# Nanobody variants against a PadR family regulator

The binder, a nanobody, covers a surface of the PadR family transcriptional regulator from Thermosulfidibacter takaii formed by two helices, two strands and adjoining loops. The patch mixes hydrophobic side chains with charges of both signs. All structures and binding effects here come from computation, not measurement.

Target sequence: MYSKRIYIKDRKMSGILNQSYLMTLWILGQLLERPLHGYEILQKVRREPMWANLNPGGLYRILRDMERKGLVISQWSLGGGPPKRVYMVTDFGGRWFVQQRDVLKEHIQFLNGLLKSMEGGE

Starting nanobody: QVQLQESGGGLVQPGGSLRLSCAASGSISNRNNMGWYRQTPGNQRELVATIFLFGVLKYADSLKGRFTISRENAENTVYLQMNSLKPEDTAIYYCKYEEWFGDFSAADYWGQGTQVTVSS

Predicted complex (target, then binder):
Amino acid sequence: MYSKRIYIKDRKMSGILNQSYLMTLWILGQLLERPLHGYEILQKVRREPMWANLNPGGLYRILRDMERKGLVISQWSLGGGPPKRVYMVTDFGGRWFVQQRDVLKEHIQFLNGLLKSMEGGE
Amino acid sequence: QVQLQESGGGLVQPGGSLRLSCAASGSISNRNNMGWYRQTPGNQRELVATIFLFGVLKYADSLKGRFTISRENAENTVYLQMNSLKPEDTAIYYCKYEEWFGDFSAADYWGQGTQVTVSS
Repeated sequence: MYSKRIYIKDRKMSGILNQSYLMTLWILGQLLERPLHGYEILQKVRREPMWANLNPGGLYRILRDMERKGLVISQWSLGGGPPKRVYMVTDFGGRWFVQQRDVLKEHIQFLNGLLKSMEGGE
Repeated sequence: QVQLQESGGGLVQPGGSLRLSCAASGSISNRNNMGWYRQTPGNQRELVATIFLFGVLKYADSLKGRFTISRENAENTVYLQMNSLKPEDTAIYYCKYEEWFGDFSAADYWGQGTQVTVSS
């Protein structure tokens, strides 16, 4: 007979599954390649199935939060057209991004263990 | 201005190895990416590997594990170690240098390309 009690994973792991945290990392990864306009970021984010329905307000809230935390800077582009806000990763943002690699590896290892347990083998 | 000098291409047998190098000189910014792209006739250049800011690496998914990019910071030189080469790796390989400045200005530079031929 199996154990009578199956514990649901503690919400402490919700930080790694947090949409804001994951989207922040994903956006920083894009900005390490080059600065991007906010609309470009929106289009790139929406290509990911998990964010296909992201509304612009949600994205700009996250971008504002990232700037407040010092992960990015931004300025208005006055090129040939309507002004567009361009975002660039900061030195702090880049260092923070790389630091998160180890955090993600730890959480991935934990989730793999959880998945293995749910498959009834271990 | 930035000038790129590529080397290391050539003819190799399947399963062989080559090491490409690309040295950047001139007015080098401290915010730059360097990498390698490749192109076959009739197709657009495709990413092979790039070293972004802070040493962050990106590889084309199909090439991960066979190719390794590295960079010598003091000499602004990037290397592409290509192992287990296959005929489908035959292409012109281009070095790319991209830079950005704090005022959001940017510039891209491409090398002349170096031919890699993997013959059966």

Numbering is sequential along each chain and follows no antibody scheme. Each variant is built on the current lead, the best design so far, which is initially the starting nanobody.

## Tyrosine at 52, aspartate at 58, leucine at 104

This variant has tyrosine in place of Phe52 and aspartate in place of Lys58 in CDR2, plus leucine in place of Phe104 in CDR3. The starting nanobody has no reliable placement on the target, so its contacts are unknown.

Together, the changes lower predicted affinity. The variant's placement is also uncertain, leaving no contacts to explain why.

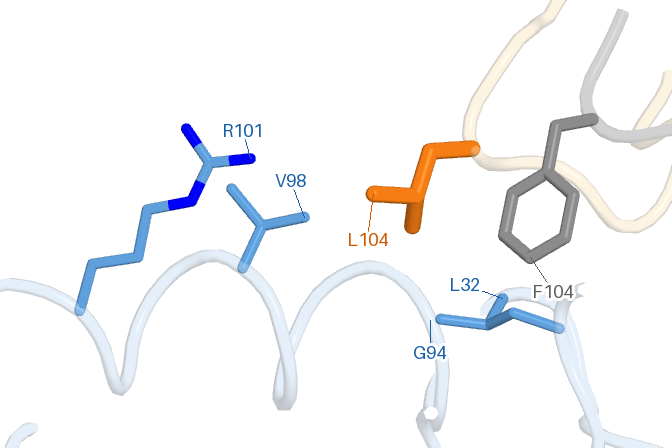
Leucine in place of Phe104, with the old binder overlaid on the new pose and target Leu32, Gly94, Val98 and Arg101 drawn; old side chains are gray, new ones orange and target residues blue. Each close-up shows one of several predicted models, with close polar atoms joined by dashes; only those that persist from model to model count as bonds in the text.

## Asparagine at 52, tryptophan at 56, threonine at 103

The binder takes asparagine in place of Phe52, tryptophan in place of Val56 (CDR2) and threonine in place of Asp103 (CDR3), all positions without known contacts.

In the model, this variant performs worse than the current lead. Binding geometry stays unresolved, and no single change can be blamed.

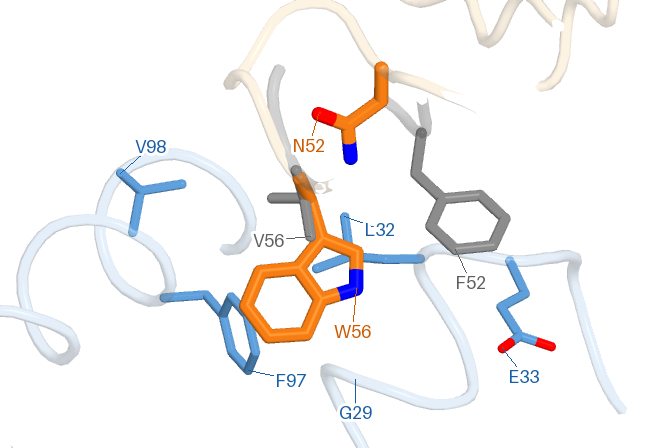
Tryptophan in place of Val56 and asparagine in place of Phe52, with target Leu32, Glu33 and Phe97.

## Histidine at 52, isoleucine at 56, glycine at 103

The same positions receive histidine in place of Phe52, isoleucine in place of Val56 and glycine in place of Asp103.

So edited, the binder is expected to bind less strongly. Again there is no dependable pose to interpret, and the starting nanobody remains the lead.

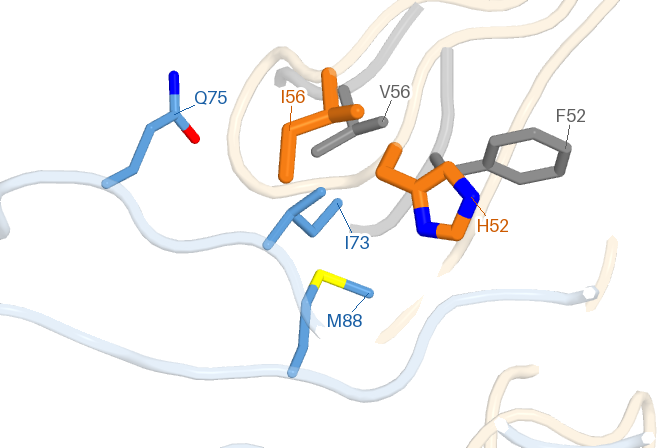
Isoleucine in place of Val56 and histidine in place of Phe52, with the old binder overlaid on the new pose and target Ile73, Gln75 and Met88 drawn.

## Arginine at 98

Arginine in place of Glu98 reverses a CDR3 charge whose surroundings are so far undefined.

Predicted binding is higher, and this variant becomes the current lead. A credible pose emerges, with Arg98 lying against target Arg34 despite their like charges. Removing a negative charge near target Glu33, and adding a long side chain for contact, may outweigh that repulsion.

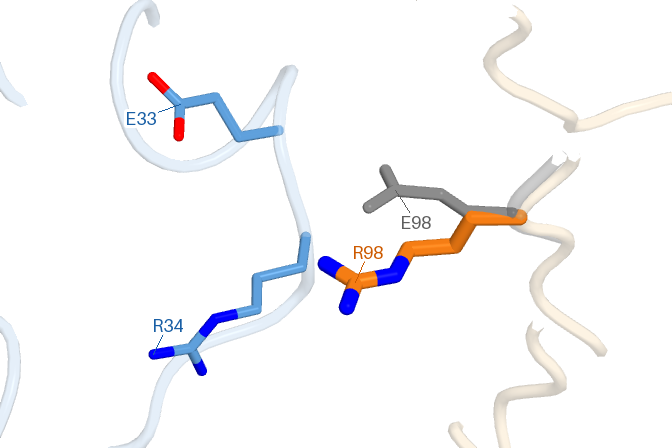
Arginine in place of Glu98, with target Glu33 and Arg34.

## Lysine at 33

This variant has lysine in place of Asn33, a CDR1 residue that hydrogen-bonds to the backbone of target Leu32 and Glu33.

The change badly hurts predicted binding, and the pose becomes unreliable. Asparagine's short amide probably meets that backbone at a distance and angle that a long, charged side chain cannot match.

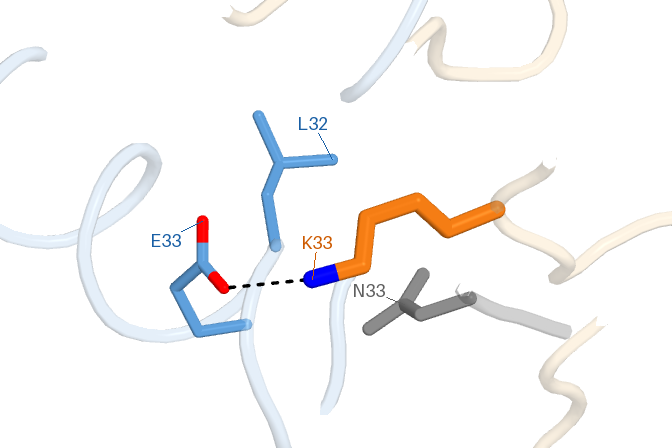
Lysine in place of the binder's Asn33, with target Leu32 and Glu33.

## Leucine at 52

Leucine in place of Phe52 replaces a CDR2 ring that rests against target Leu32 and Glu33.

This raises predicted affinity and is carried forward. Leucine keeps both contacts, and the binder's Lys58 now reaches target Glu33. The smaller hydrophobic side chain may let CDR2 settle closer.

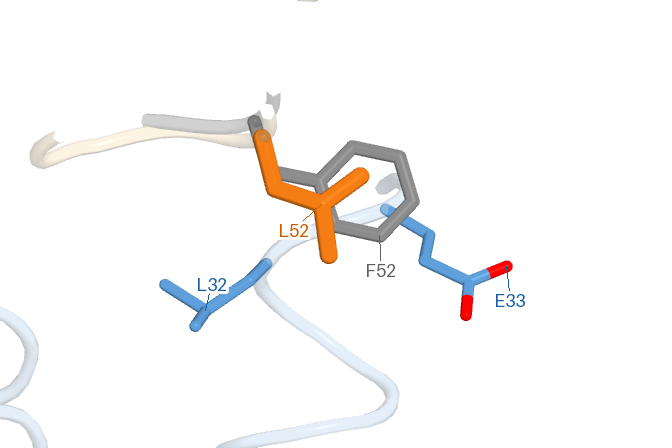
Leucine in place of Phe52, with target Leu32 and Glu33.

## Glutamate at 33

Glutamate in place of the binder's Asn33 replaces the amide bonded to the backbone of target Leu32 and Glu33.

The variant is predicted to perform far worse than the current lead, and it loses its defined placement. Glutamate cannot donate hydrogen bonds and may repel the target's Glu33. Since both charges fare poorly here, the site likely needs a compact, neutral partner.

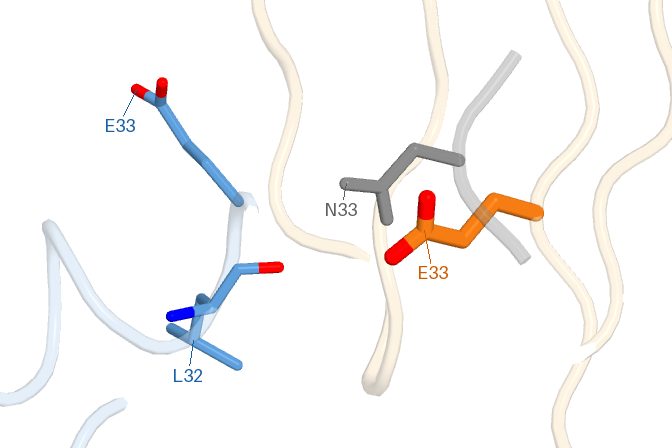
Glutamate in place of the binder's Asn33, with target Leu32 and Glu33.

## Tryptophan at 54, 101 and 104

The binder takes tryptophan in place of Phe54, Phe101 and Phe104. Phe54, in CDR2, touches target Leu32, Asp91 and Gly94. In CDR3, Phe101 grazes target Met88, while Phe104 covers the strand residues Ile73, Ser74, Gln75, Val86, Tyr87 and Met88.

This variant is expected to bind much less strongly. Trp54 and the unchanged Trp100 gain target Val89, but Trp101 has no lasting contact, and Trp104 trades target Ile73 and Ser74 for Pro35. Hydrogen bonds from binder Arg31 to target Val89 and from binder Asp103 to target Gln75 disappear, and Arg98 shifts away from the charge of target Arg34. The combined bulk probably displaces the loops.

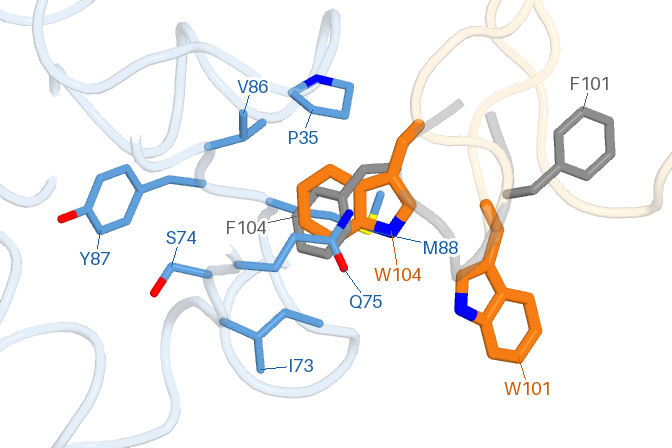
Tryptophan in place of Phe104 and Phe101, with target Pro35, Ile73 to Gln75 and Val86 to Met88.

## Aspartate at 98, tryptophan at 101, glutamine at 104

CDR3 receives aspartate in place of Arg98, tryptophan in place of Phe101 and glutamine in place of Phe104. In the current lead, Arg98 lies against target Arg34 and hydrogen-bonds to the backbone of target Glu33. Phe101 brushes Met88 on the target, and Phe104 covers the strands.

Computed binding is lower. None of the new residues holds a contact. Binder Asn33 also loses its bond to target Leu32, and Trp100 leaves target Leu32 and Glu33. Losing both the arginine and the ring at 104 plausibly loosens CDR3, though their shares cannot be separated.

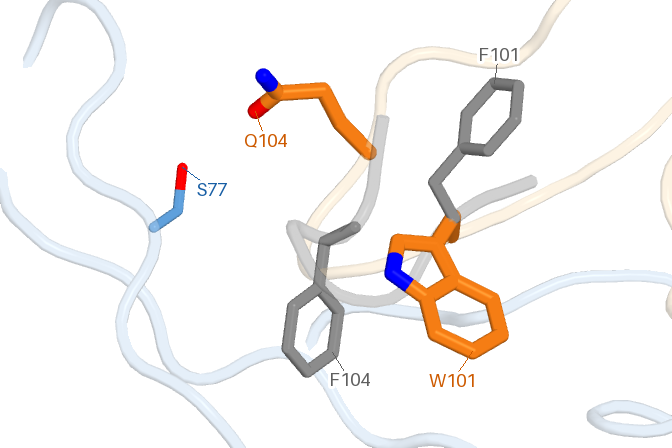
Glutamine in place of Phe104 and tryptophan in place of Phe101, with the old binder overlaid on the new pose and target Ser77 drawn.

## Phenylalanine at 100

Phenylalanine in place of Trp100 shrinks a CDR3 ring that touches target Leu32, Glu33, Arg34, Pro35 and Met88.

The change helps predicted binding and joins the lead. Phe100 keeps only Glu33, Arg34 and Pro35 on the target, while binder Leu53 gains target Leu32. The smaller ring may leave CDR2 room to approach.

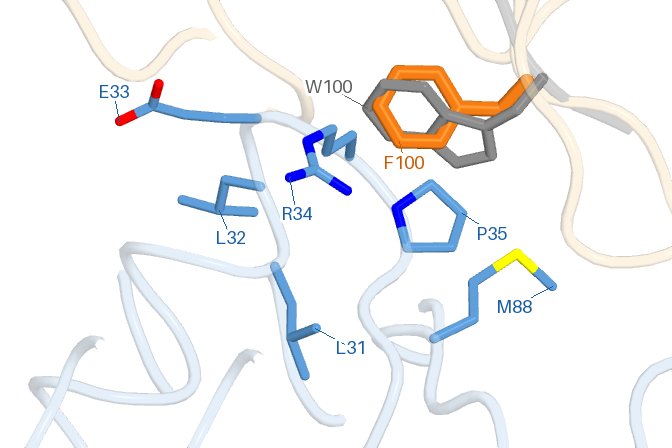
Phenylalanine in place of Trp100, with target Leu31 to Pro35 and Met88.

## Glutamine at 99, tyrosine at 101, serine at 102

This variant has glutamine in place of Glu99, tyrosine in place of Phe101 and serine in place of Gly102. Of these CDR3 residues, only Phe101 reaches the target, lightly, at Met88.

The set raises predicted affinity, and all three changes are kept. Contacts are essentially unchanged and do not explain the gain. Lower negative charge or a stiffer loop might contribute, but no change is isolated.

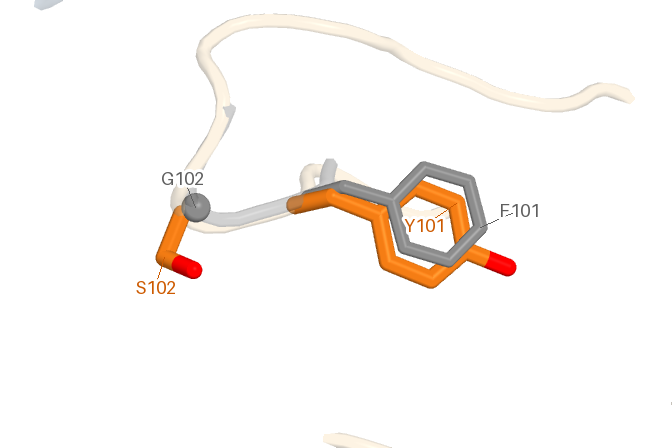
Tyrosine in place of Phe101 and serine in place of Gly102, with no target residue close enough to draw.

## Isoleucine at 52

Isoleucine in place of Leu52 puts an isomer where leucine meets target Leu32 and Glu33.

The variant performs far worse than the current lead in the model. It touches the same residues, so contacts alone give no explanation. Isoleucine branches nearer the backbone, which may fit this spot poorly.

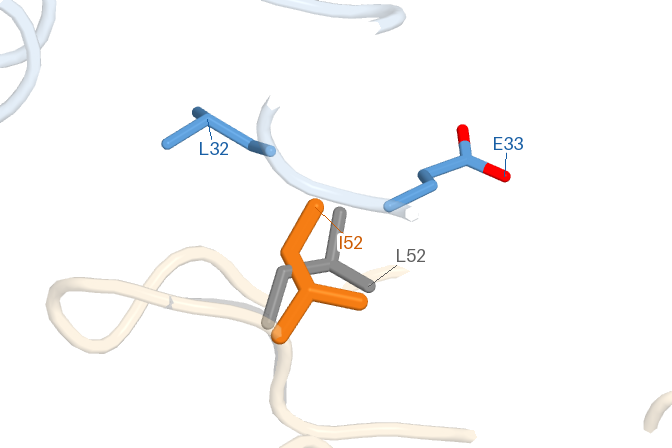
Isoleucine in place of Leu52, with target Leu32 and Glu33.

## Valine at 107

Valine in place of Ala107 enlarges a CDR3 residue with no persistent target contact.

The variant is expected to bind about as strongly, and the lead is unchanged. Valine also stays clear of the target, probably explaining the lack of effect.

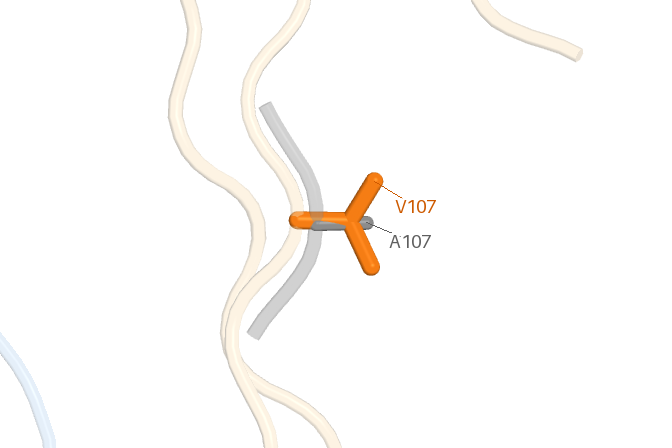
Valine in place of Ala107, with no target residue close enough to draw.

## Tyrosine at 54

Tyrosine in place of Phe54 adds a hydroxyl to the ring against target Leu32, Asp91 and Gly94.

Predicted binding is lower, although tyrosine keeps these contacts and hydrogen-bonds to Asp91. The new bond may not repay the cost of stripping water from the two polar groups.

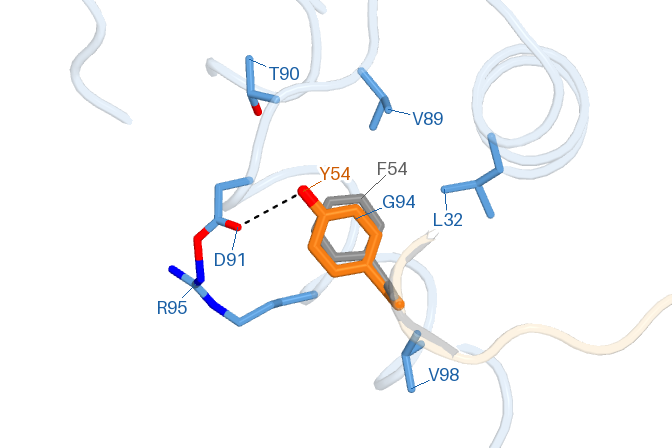
Tyrosine in place of Phe54, with target Leu32, Asp91, Gly94 and neighbors.

## Alanine at 56, methionine at 100, tryptophan at 104

The binder takes alanine in place of Val56, methionine in place of Phe100 and tryptophan in place of Phe104. Val56 touches target Leu32 and Phe97, Phe100 meets target Glu33 to Pro35, and Phe104 covers the strands.

The combination badly hurts predicted binding. Ala56 loses target Leu32, and Met100 only skims the target. Trp104 keeps the strand contacts, but binder Arg31 and Asp103 lose their hydrogen bonds to target Val89 and Gln75. Both variants with Trp104 lose these bonds, which suggests, without proving, that the ring is too large.

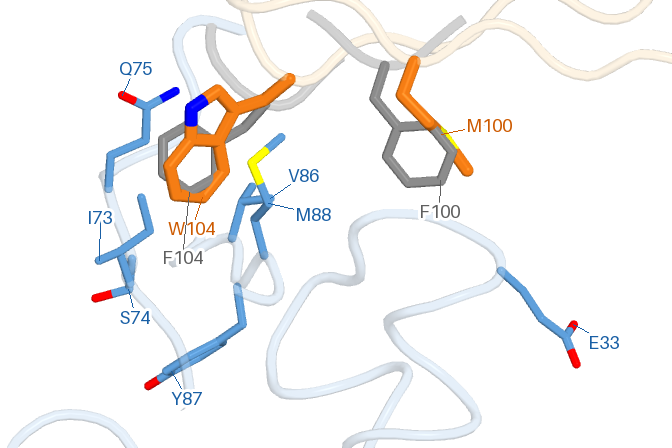
Tryptophan in place of Phe104 and methionine in place of Phe100, with target Glu33, Ile73 to Gln75 and Val86 to Met88.

## Serine at 31, isoleucine at 52, phenylalanine at 53

This variant has serine in place of Arg31, isoleucine in place of Leu52 and phenylalanine in place of Leu53. Arg31, in CDR1, forms a salt bridge with target Asp91 and hydrogen-bonds to the backbone of target Val89. Both leucines touch target Leu32, and Leu52 also meets Glu33.

Predicted affinity drops steeply, and no trustworthy pose remains. Isoleucine at 52 is costly even alone, and serine's inability to form the salt bridge may add to the loss.

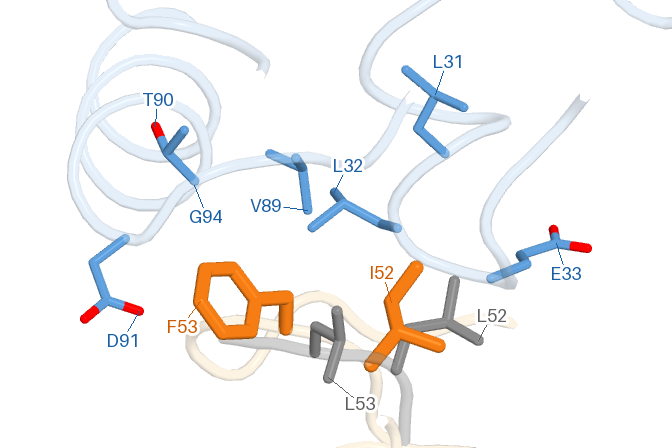
Phenylalanine in place of Leu53 and isoleucine in place of Leu52, with target Leu31 to Glu33, Val89 to Asp91 and Gly94.

## The final design

The best design carries Leu52, Arg98, Gln99, Phe100, Tyr101 and Ser102. It is predicted to bind far better than the starting nanobody, with a confidently modelled interface.

Final sequence: QVQLQESGGGLVQPGGSLRLSCAASGSISNRNNMGWYRQTPGNQRELVATILLFGVLKYADSLKGRFTISRENAENTVYLQMNSLKPEDTAIYYCKYRQFYSDFSAADYWGQGTQVTVSS

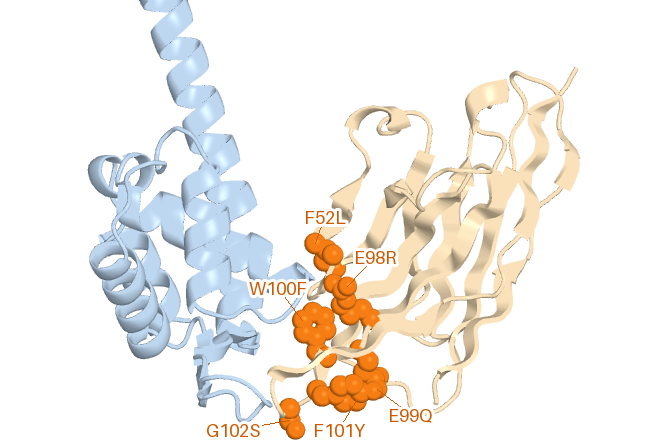
The final complex, with the target pale blue, the binder pale orange and side chains that differ from the start as orange spheres.

## What the target wants

The predictions favor closely fitted hydrophobic side chains around target Leu32, supplied by binder Leu52, Leu53, Phe54 and Val56. They also favor phenylalanine at binder position 100, against target Glu33 to Pro35, and at 104, across the strands.

Polar contacts complete the modelled interface. Binder Asn33 and Arg98 bond to the backbone around target Glu33, and Lys58 pairs with its side chain. Binder Arg31 holds target Asp91 and Val89, and the backbone of Asp103 bonds to target Gln75.

On the binder, the predictions argue against lysine or glutamate at 33, isoleucine at 52, tyrosine at 54 and an acidic residue at 98. Tryptophan is less favored than phenylalanine at 100 and is suspect at 104, where it appears only alongside other changes. On this surface, fit seems to matter more than added bulk or an extra hydrogen bond.